Designing a minibinder against a BlaI/MecI/CopY family regulator

A lysine projects from one helix of the target, and the starting design meets it with acidic side chains and a leucine. The target is a BlaI/MecI/CopY family transcriptional regulator from Lapidilactobacillus, and the design is a 66-residue minibinder with two helices. All structures and binding outcomes here are computed, not measured.

Target sequence: MKKYSFTKRELQVLQILWGSENALSAKEIAGAEPGLSQNTVLTVLKKLLASKFVETSGVTYSGTVLARQFTAVLPKEEYLESLVSRQEMMKVVSNFIGDSSDNELDALEAYIKEKRQDNK

Starting binder: NNLSSSEALMLVIARAEELRNDMVDDFYDKHGKEAQGMSVEELDKIEEEKELDALEIALAEYRAAN

Predicted complex (target, then binder):
Amino acid sequence: MKKYSFTKRELQVLQILWGSENALSAKEIAGAEPGLSQNTVLTVLKKLLASKFVETSGVTYSGTVLARQFTAVLPKEEYLESLVSRQEMMKVVSNFIGDSSDNELDALEAYIKEKRQDNK
Amino acid sequence: NNLSSSEALMLVIARAEELRNDMVDDFYDKHGKEAQGMSVEELDKIEEEKELDALEIALAEYRAAN
């Protein structure tokens, strides 16, 4: 939907990485926030890696075991700038979807139906 | 208050984003080990289904209220 639309958990992980001077392991990221499980962190990191918002940046010891470390590729400032223009982007998307329609909500409903069929 | 079709769409989309984000986080929190074992493609499909569900719910909420 948006250029930088993150869930609360995705944003938590990014904020932890932005606030750190060093690359962090998944265990360190989970440890920085109460209620943030390592399984959730690993899932979120997998998604953020695939989207190229984070990258692996070395290894460190977690006890006696080597663990991959992560850094944010997306700068915090670029994310914050995207928030300012989000309402403008929503207007562009709205005009594109409903460009030829008298009722943009009917166009949205048709879009939803079409997308569900494409995903089957 | 008479909202244009475009203004109504913007409200529905904004509400859908809130719902979508909550539903995705809820899935990851409640199904953490299962989600961690999924491929990126499988996760993308789940997130897209939540997005479509959220849009449908937000549209229905708006229409019921207006």

Each variant makes its swaps in the current lead, the best binder so far, beginning with the starting design.

Binder Leu43 rests against target Thr43 and that lysine, Lys47. Binder Glu47 forms a salt bridge with the lysine but lies near the like charge of target Glu10. If L43R and E47L go into the binder, is the modelled complex more or less stable?

Result: Less stable, so the current lead stays. The variant cannot be placed reliably on the target. Bringing a positive charge toward the lysine while removing a negative one may be the cause.

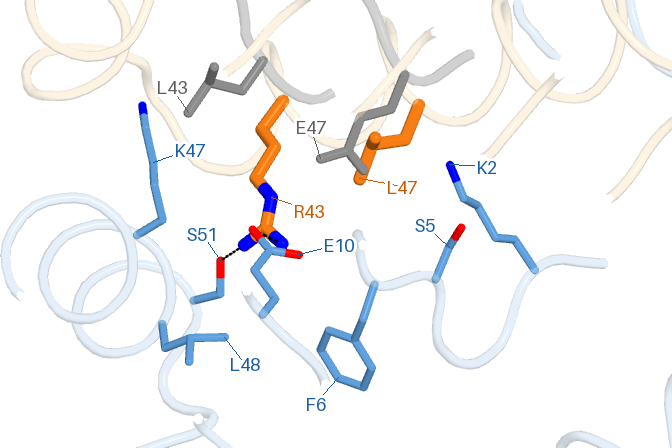
L43R and E47L near target Glu10 and Lys47, with old side chains gray, new ones orange and target residues blue. In every panel, a dashed line is a polar contact in that particular model; some don't hold up in repeat predictions, and the text doesn't count them.

On the binder's first helix, Leu9 touches target Ser94, Glu104, Leu105 and Leu108. Binder Asp25 hydrogen-bonds to target Thr7 and the backbone of Lys8 and Arg9. Is the effect of L9F with D25H on predicted affinity enhancing, neutral or detrimental?

Result: Detrimental, and no dependable binding arrangement emerges. A carboxylate suits the exposed backbone NH groups at the start of a helix, and histidine probably substitutes poorly, though the bulkier phenylalanine may contribute.

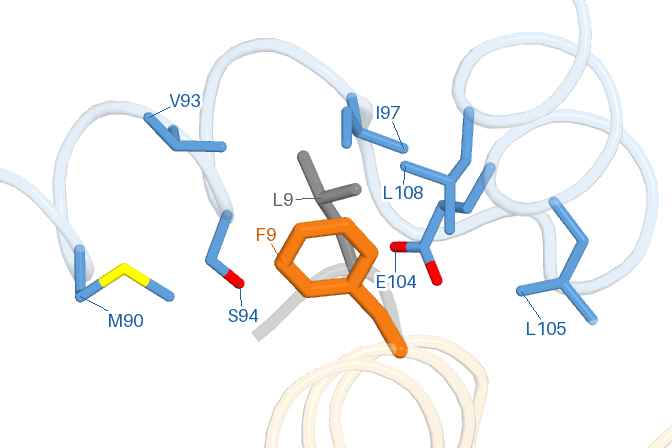
L9F among target Ser94, Glu104, Leu105 and Leu108.

Binder Gln36 touches target Leu42 and bonds through its backbone to Thr43 and Lys46. Binder Gly37 grazes that lysine, while binder Leu52 lies against target Ile112, Lys115 and Arg116. Is the Q36P, G37K, L52S variant predicted to be a poorer binder than the current lead?

Result: No, a better one, and it becomes the current lead. Binder Pro36 meets target Asn39 and keeps the backbone bond to Lys46, while binder Gly32 and Ala35 gain contacts with target Asn39 and Thr43, respectively. Binder Lys37 still only grazes the target, and Ser52 retains just a backbone bond to target Arg116. Proline's rigid ring may settle the end of the first helix, but its contribution is not isolated.

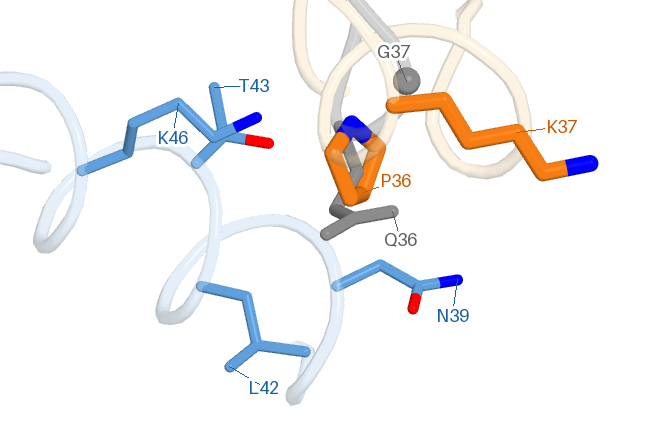
Q36P and G37K beside target Asn39, Leu42, Thr43 and Lys46.

Binder Asn21 sits against target Thr7, and binder Asp44 pairs with target Lys47. Would N21Q and D44E make the predicted complex more or less stable?

Result: Far less stable, with no convincing fit. Each swap keeps its functional group and adds one carbon, which suggests that geometry matters at one or both positions.

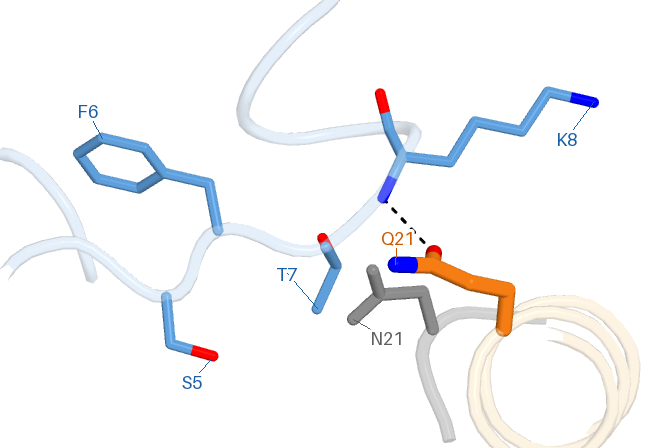
N21Q beside target Ser5, Phe6, Thr7 and Lys8.

Binder Gly32 bonds through its backbone to target Asn39, and binder Lys37 brushes target Lys46. On the second helix, Glu56 pairs with target Arg116 and Tyr62 touches target Leu105. How would you classify G32A, K37L, E56V and Y62R together for computed affinity: enhancing, neutral or detrimental?

Result: Strongly detrimental. The binder's placement becomes uncertain. Crowding where glycine left room, or a lost salt bridge, could be responsible, but the swaps cannot be separated.

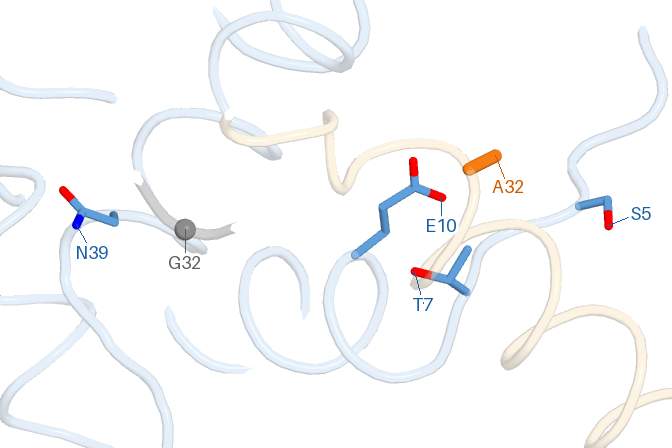
G32A, overlaid on the earlier pose, with target Ser5, Thr7, Glu10 and Asn39.

N21D puts a charge on the binder position touching target Thr7, and D44Q neutralizes a partner of target Lys47. Is this variant expected to bind more poorly than the current lead?

Result: Yes, far more poorly, and it finds no reliable position. The redistributed charge may be unfavorable, but these positions again change together, leaving it unclear which is sensitive.

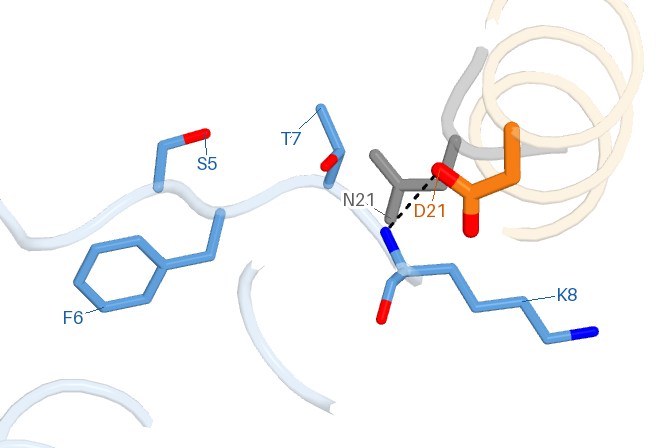
N21D beside target Ser5, Phe6, Thr7 and Lys8.

On the binder's second helix, Ile46 has no steady target contact, while Glu47 pairs with target Lys47 close to target Glu10. With I46V and E47D, is the modelled complex more or less stable?

Result: More stable, and both swaps carry forward. Binder Asp47 keeps the salt bridge without the close approach to target Glu10, so reduced repulsion is a plausible reason. Binder Tyr28 gains a hydrogen bond to that glutamate and contacts with target Arg9 and Thr40, although binder Asp29 and Asp44 lose their salt bridges.

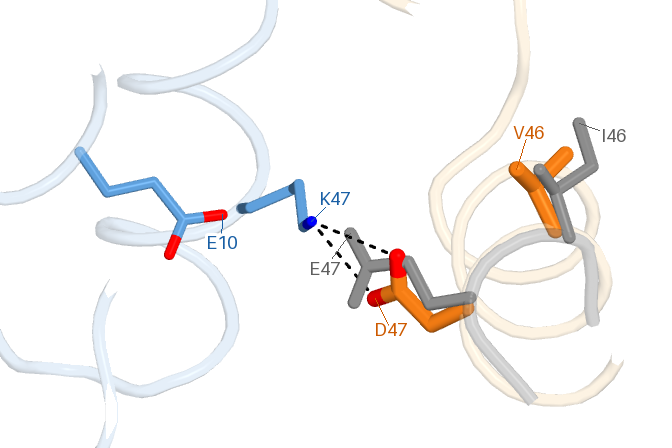
E47D and I46V with target Glu10 and Lys47.

Binder Ser4, in a loop, touches target Ile97, binder Ala35 rests on target Thr43, and binder Ser52 now skims target Lys115 and Arg116. Are S4L, A35N and S52M enhancing, neutral or detrimental for predicted affinity?

Result: Strongly detrimental. Binder Met52 settles against target Ile112, Lys115 and Arg116, but binder Leu4 and Asn35 hold no steady contacts. Added packing near the target's C-terminus apparently fails to offset losses elsewhere.

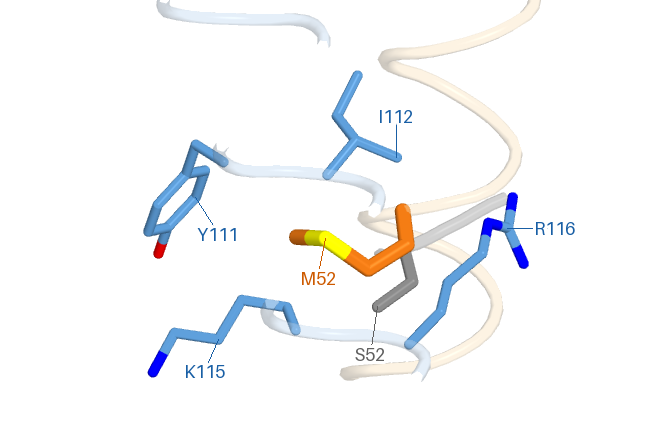
S52M beside target Tyr111, Ile112, Lys115 and Arg116.

Binder Leu9 contacts target Glu104, Leu105 and Leu108, and binder Leu59 contacts target Leu105 and Glu109. Is the L9V, L59V variant a poorer predicted binder than the current lead?

Result: No, it is a better one and takes over as the current lead. Neither of the shorter valines touches the target consistently, so the contacts do not explain the gain.

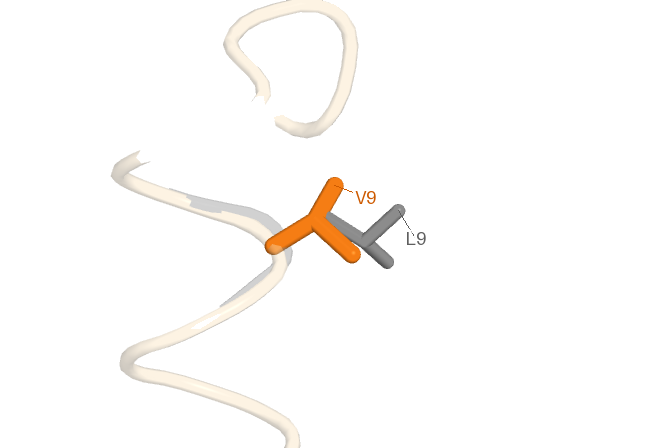
L9V, with the old binder overlaid on the new pose and no target residue near enough to draw.

Binder Tyr28 lies among target Arg9, Thr40, Thr43 and Val44 and hydrogen-bonds to Glu10 and Lys47. In the binder's loop, the Met38 backbone bonds to target Lys46, while binder Tyr62 and Ala65 have no steady partners. Would Y28K, M38R, Y62F and A65R make the computed complex more or less stable?

Result: Far less stable, with no trustworthy placement. Losing the aromatic ring and adding positive charge beside the target's lysines and arginine are both likely liabilities.

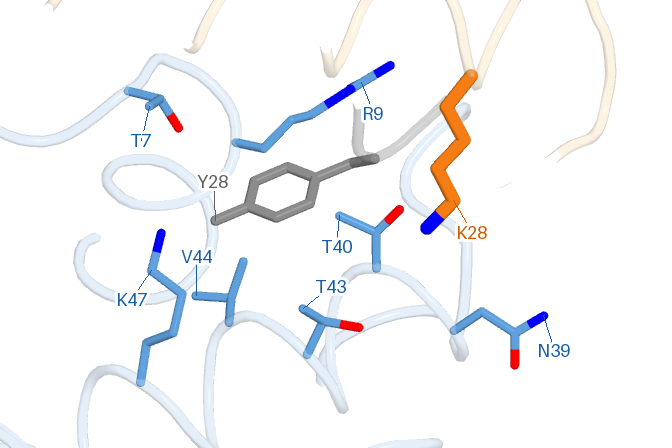
Y28K, overlaid on the earlier pose, among target Arg9, Thr40, Thr43, Val44 and Lys47.

Binder Glu17 bonds to target Ser5 and pairs with Arg86. Binder Asn21 touches target Thr7 and bonds to the Phe6 backbone, while the binder's own Ser5 and Ala65 lack steady contacts. Is the predicted effect of S5M, E17D, N21R and A65L on affinity enhancing, neutral or detrimental?

Result: Enhancing, and all four swaps join the current lead. The binder shifts, with Asp17 keeping the bond to target Ser5 but not the salt bridge, and Arg21 lying against target Phe6 and Thr7. Binder Arg20 gains a bond to the target Ser5 backbone, and binder Leu43 reaches target Lys46. Since binder Met5 and Leu65 make no lasting contact, a better fit along the target's N-terminal loop seems the likeliest reason.

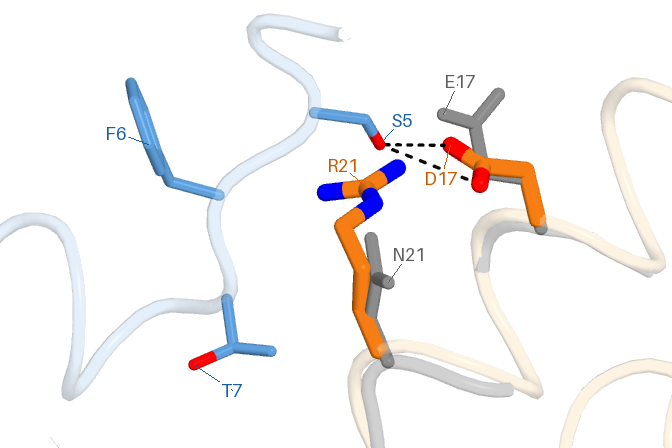
N21R and E17D beside target Ser5, Phe6 and Thr7, with the old binder overlaid on the new pose.

Binder Asp17 bonds to target Ser5, and binder Pro36 meets target Asn39 and Lys46. Is the D17Y, P36E variant modelled as a poorer binder than the current lead?

Result: Yes, a far poorer one, with no well-defined complex. A bulky ring in place of a short acid, together with the loss of proline, may disturb both ends of the contact surface.

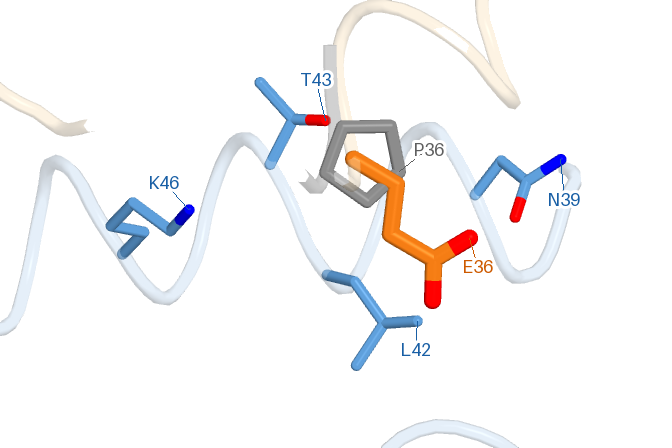
P36E, overlaid on the earlier pose, near target Asn39, Leu42, Thr43 and Lys46.

D17N turns the binder acid bonded to target Ser5 into an amide, and K37P replaces a residue in glancing contact with target Lys46. Is the predicted complex more or less stable?

Result: Far less stable, and its arrangement is uncertain. The amide may be a weaker hydrogen-bond acceptor, or consecutive prolines may distort the binder's turn.

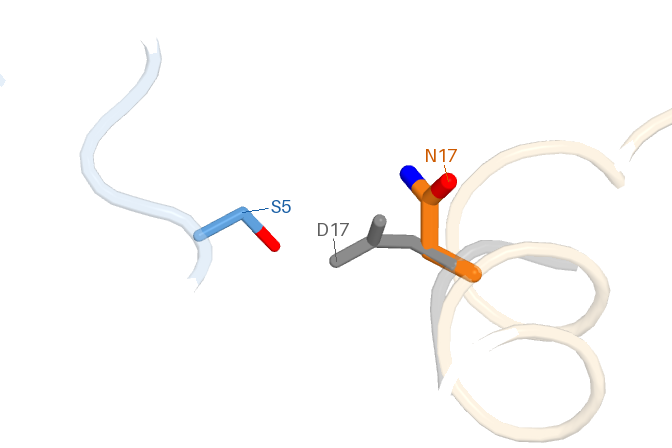
D17N, overlaid on the earlier pose, beside target Ser5.

Binder Glu7 has no steady partner, while binder Pro36 touches target Asn39 and bonds through its backbone to target Lys46. Would you class E7A with P36D as enhancing, neutral or detrimental for computed affinity?

Result: Detrimental. Binder Ala7 reaches target Phe96, and binder Asp36 hydrogen-bonds to target Asn39 and adds contacts with Leu42 and Thr43. However, binder Gly32 loses its bond to that asparagine. The backbone shape that proline supports may matter more than the extra contacts.

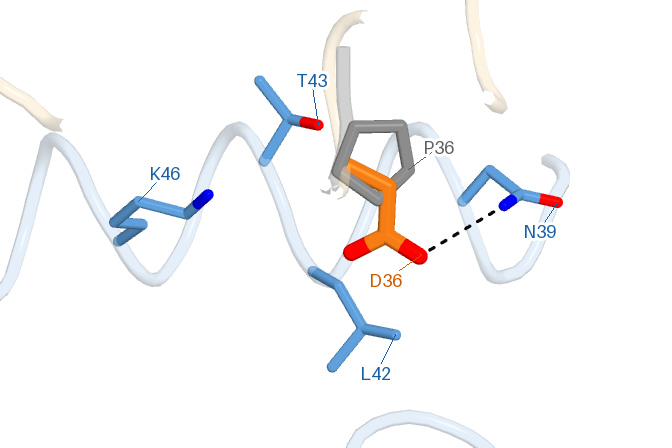
P36D near target Asn39, Leu42, Thr43 and Lys46, with the old binder overlaid on the new pose.

Binder Glu7 and Met10 lack steady contacts, binder Val24 rests on target Thr7, and binder Asp29 just reaches target Arg9. Is the E7S, M10E, V24I, D29R variant expected to be a poorer binder than the current lead?

Result: Yes, a much poorer one, without a dependable fit. The new arginine may repel target Arg9, and isoleucine may crowd target Thr7.

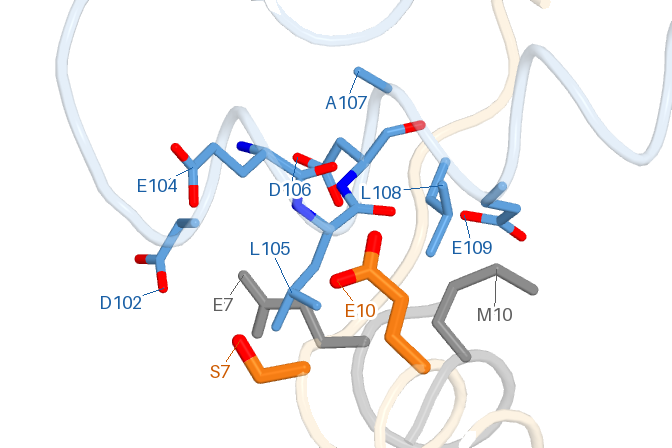
E7S and M10E, overlaid on the earlier pose, near target Glu104, Leu105 and Leu108.

Binder Arg20 bonds to the side chain and backbone of target Ser5, and binder Arg21 lies along target Phe6 and Thr7. If R20K and R21F go in, is the modelled complex more or less stable?

Result: Far less stable. Binder Phe21 still covers the loop, but Lys20 makes no steady contact and binder Asp17 loses its bond to target Ser5. Ring packing seems a poor replacement for the hydrogen bonds that arginine's broad guanidinium group helps supply.

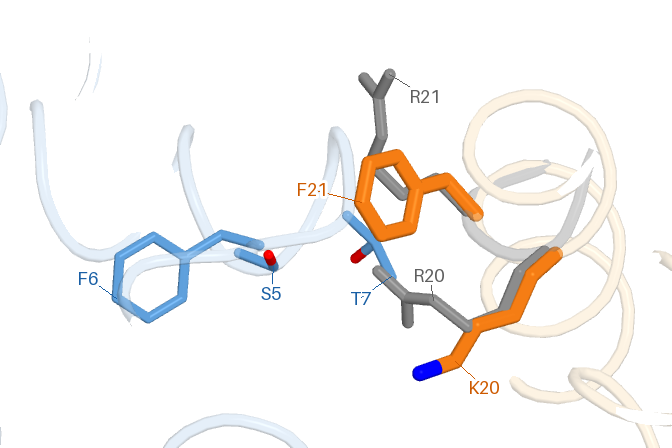
R21F and R20K beside target Ser5, Phe6 and Thr7, with the old binder overlaid on the new pose.

Binder Arg21 and Asp25 hold the target stretch from Phe6 to Arg9, binder Pro36 meets target Asn39 and Lys46, and binder Asp47 pairs with target Lys47. Are R21N, D25Y, P36L and D47I enhancing, neutral or detrimental for predicted affinity?

Result: Strongly detrimental, leaving no credible placement. Removing the acids at binder positions 25 and 47 probably contributes, in line with the earlier variants containing D25H and E47L.

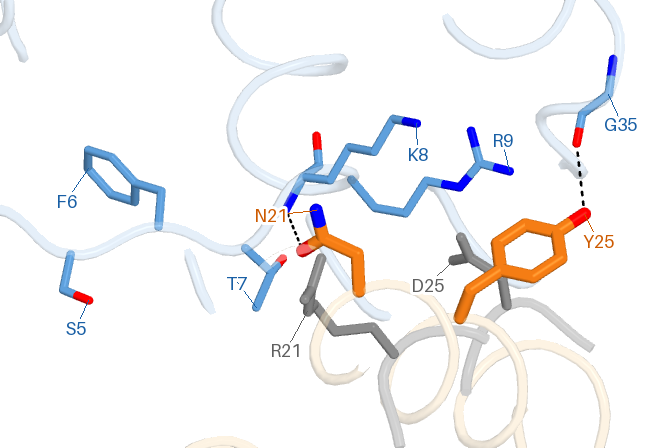
D25Y and R21N near target Phe6, Thr7, Lys8 and Arg9.

The best design overall carries S5M, L9V, E17D, N21R, Q36P, G37K, I46V, E47D, L52S, L59V and A65L. It is predicted to bind far better than the start, and its interface is modelled with confidence.

Final binder: NNLSMSEAVMLVIARADELRRDMVDDFYDKHGKEAPKMSVEELDKVDEEKESDALEIAVAEYRALN

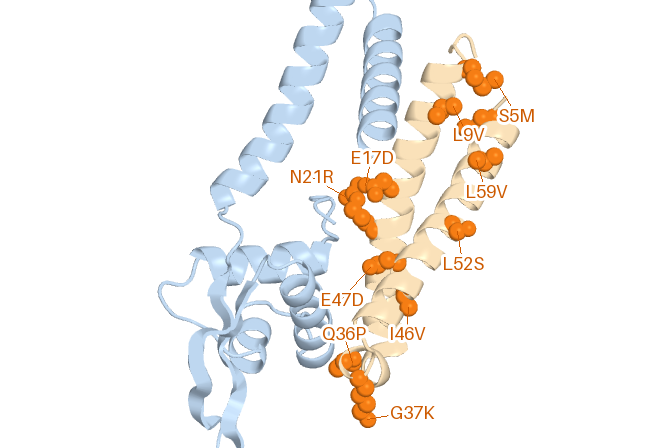
The final complex, with the target pale blue, the binder pale orange and side chains that differ from the start as orange spheres.

The predictions favor a binder that grips the target from Ser5 to Glu10 and along the helix from Asn39 to Ala50, while contacts near the target's C-terminus appear dispensable. Because the swaps come in groups, preferences at single positions remain inferences.

Against the first stretch, the favored binder offers a short acid at 17 and arginine at 20 for hydrogen bonds to target Ser5, arginine at 21 and valine at 24 for packing, and aspartate at 25 for the target's backbone. Tyrosine at 28 bridges both stretches. Along the target helix, the favored binder has small residues at 32 and 35, proline at 36, a backbone bond from 38, aliphatic side chains at 40 and 43, and aspartate at 47 to reach target Lys47 while staying clear of Glu10.

The predictions disfavor variants that remove the binder's acids at 17, 25 or 47, replace its Asp44 or Pro36, enlarge positions 32 or 35, or place positive charge at 28, 29, 38 or 43, facing an already basic target surface.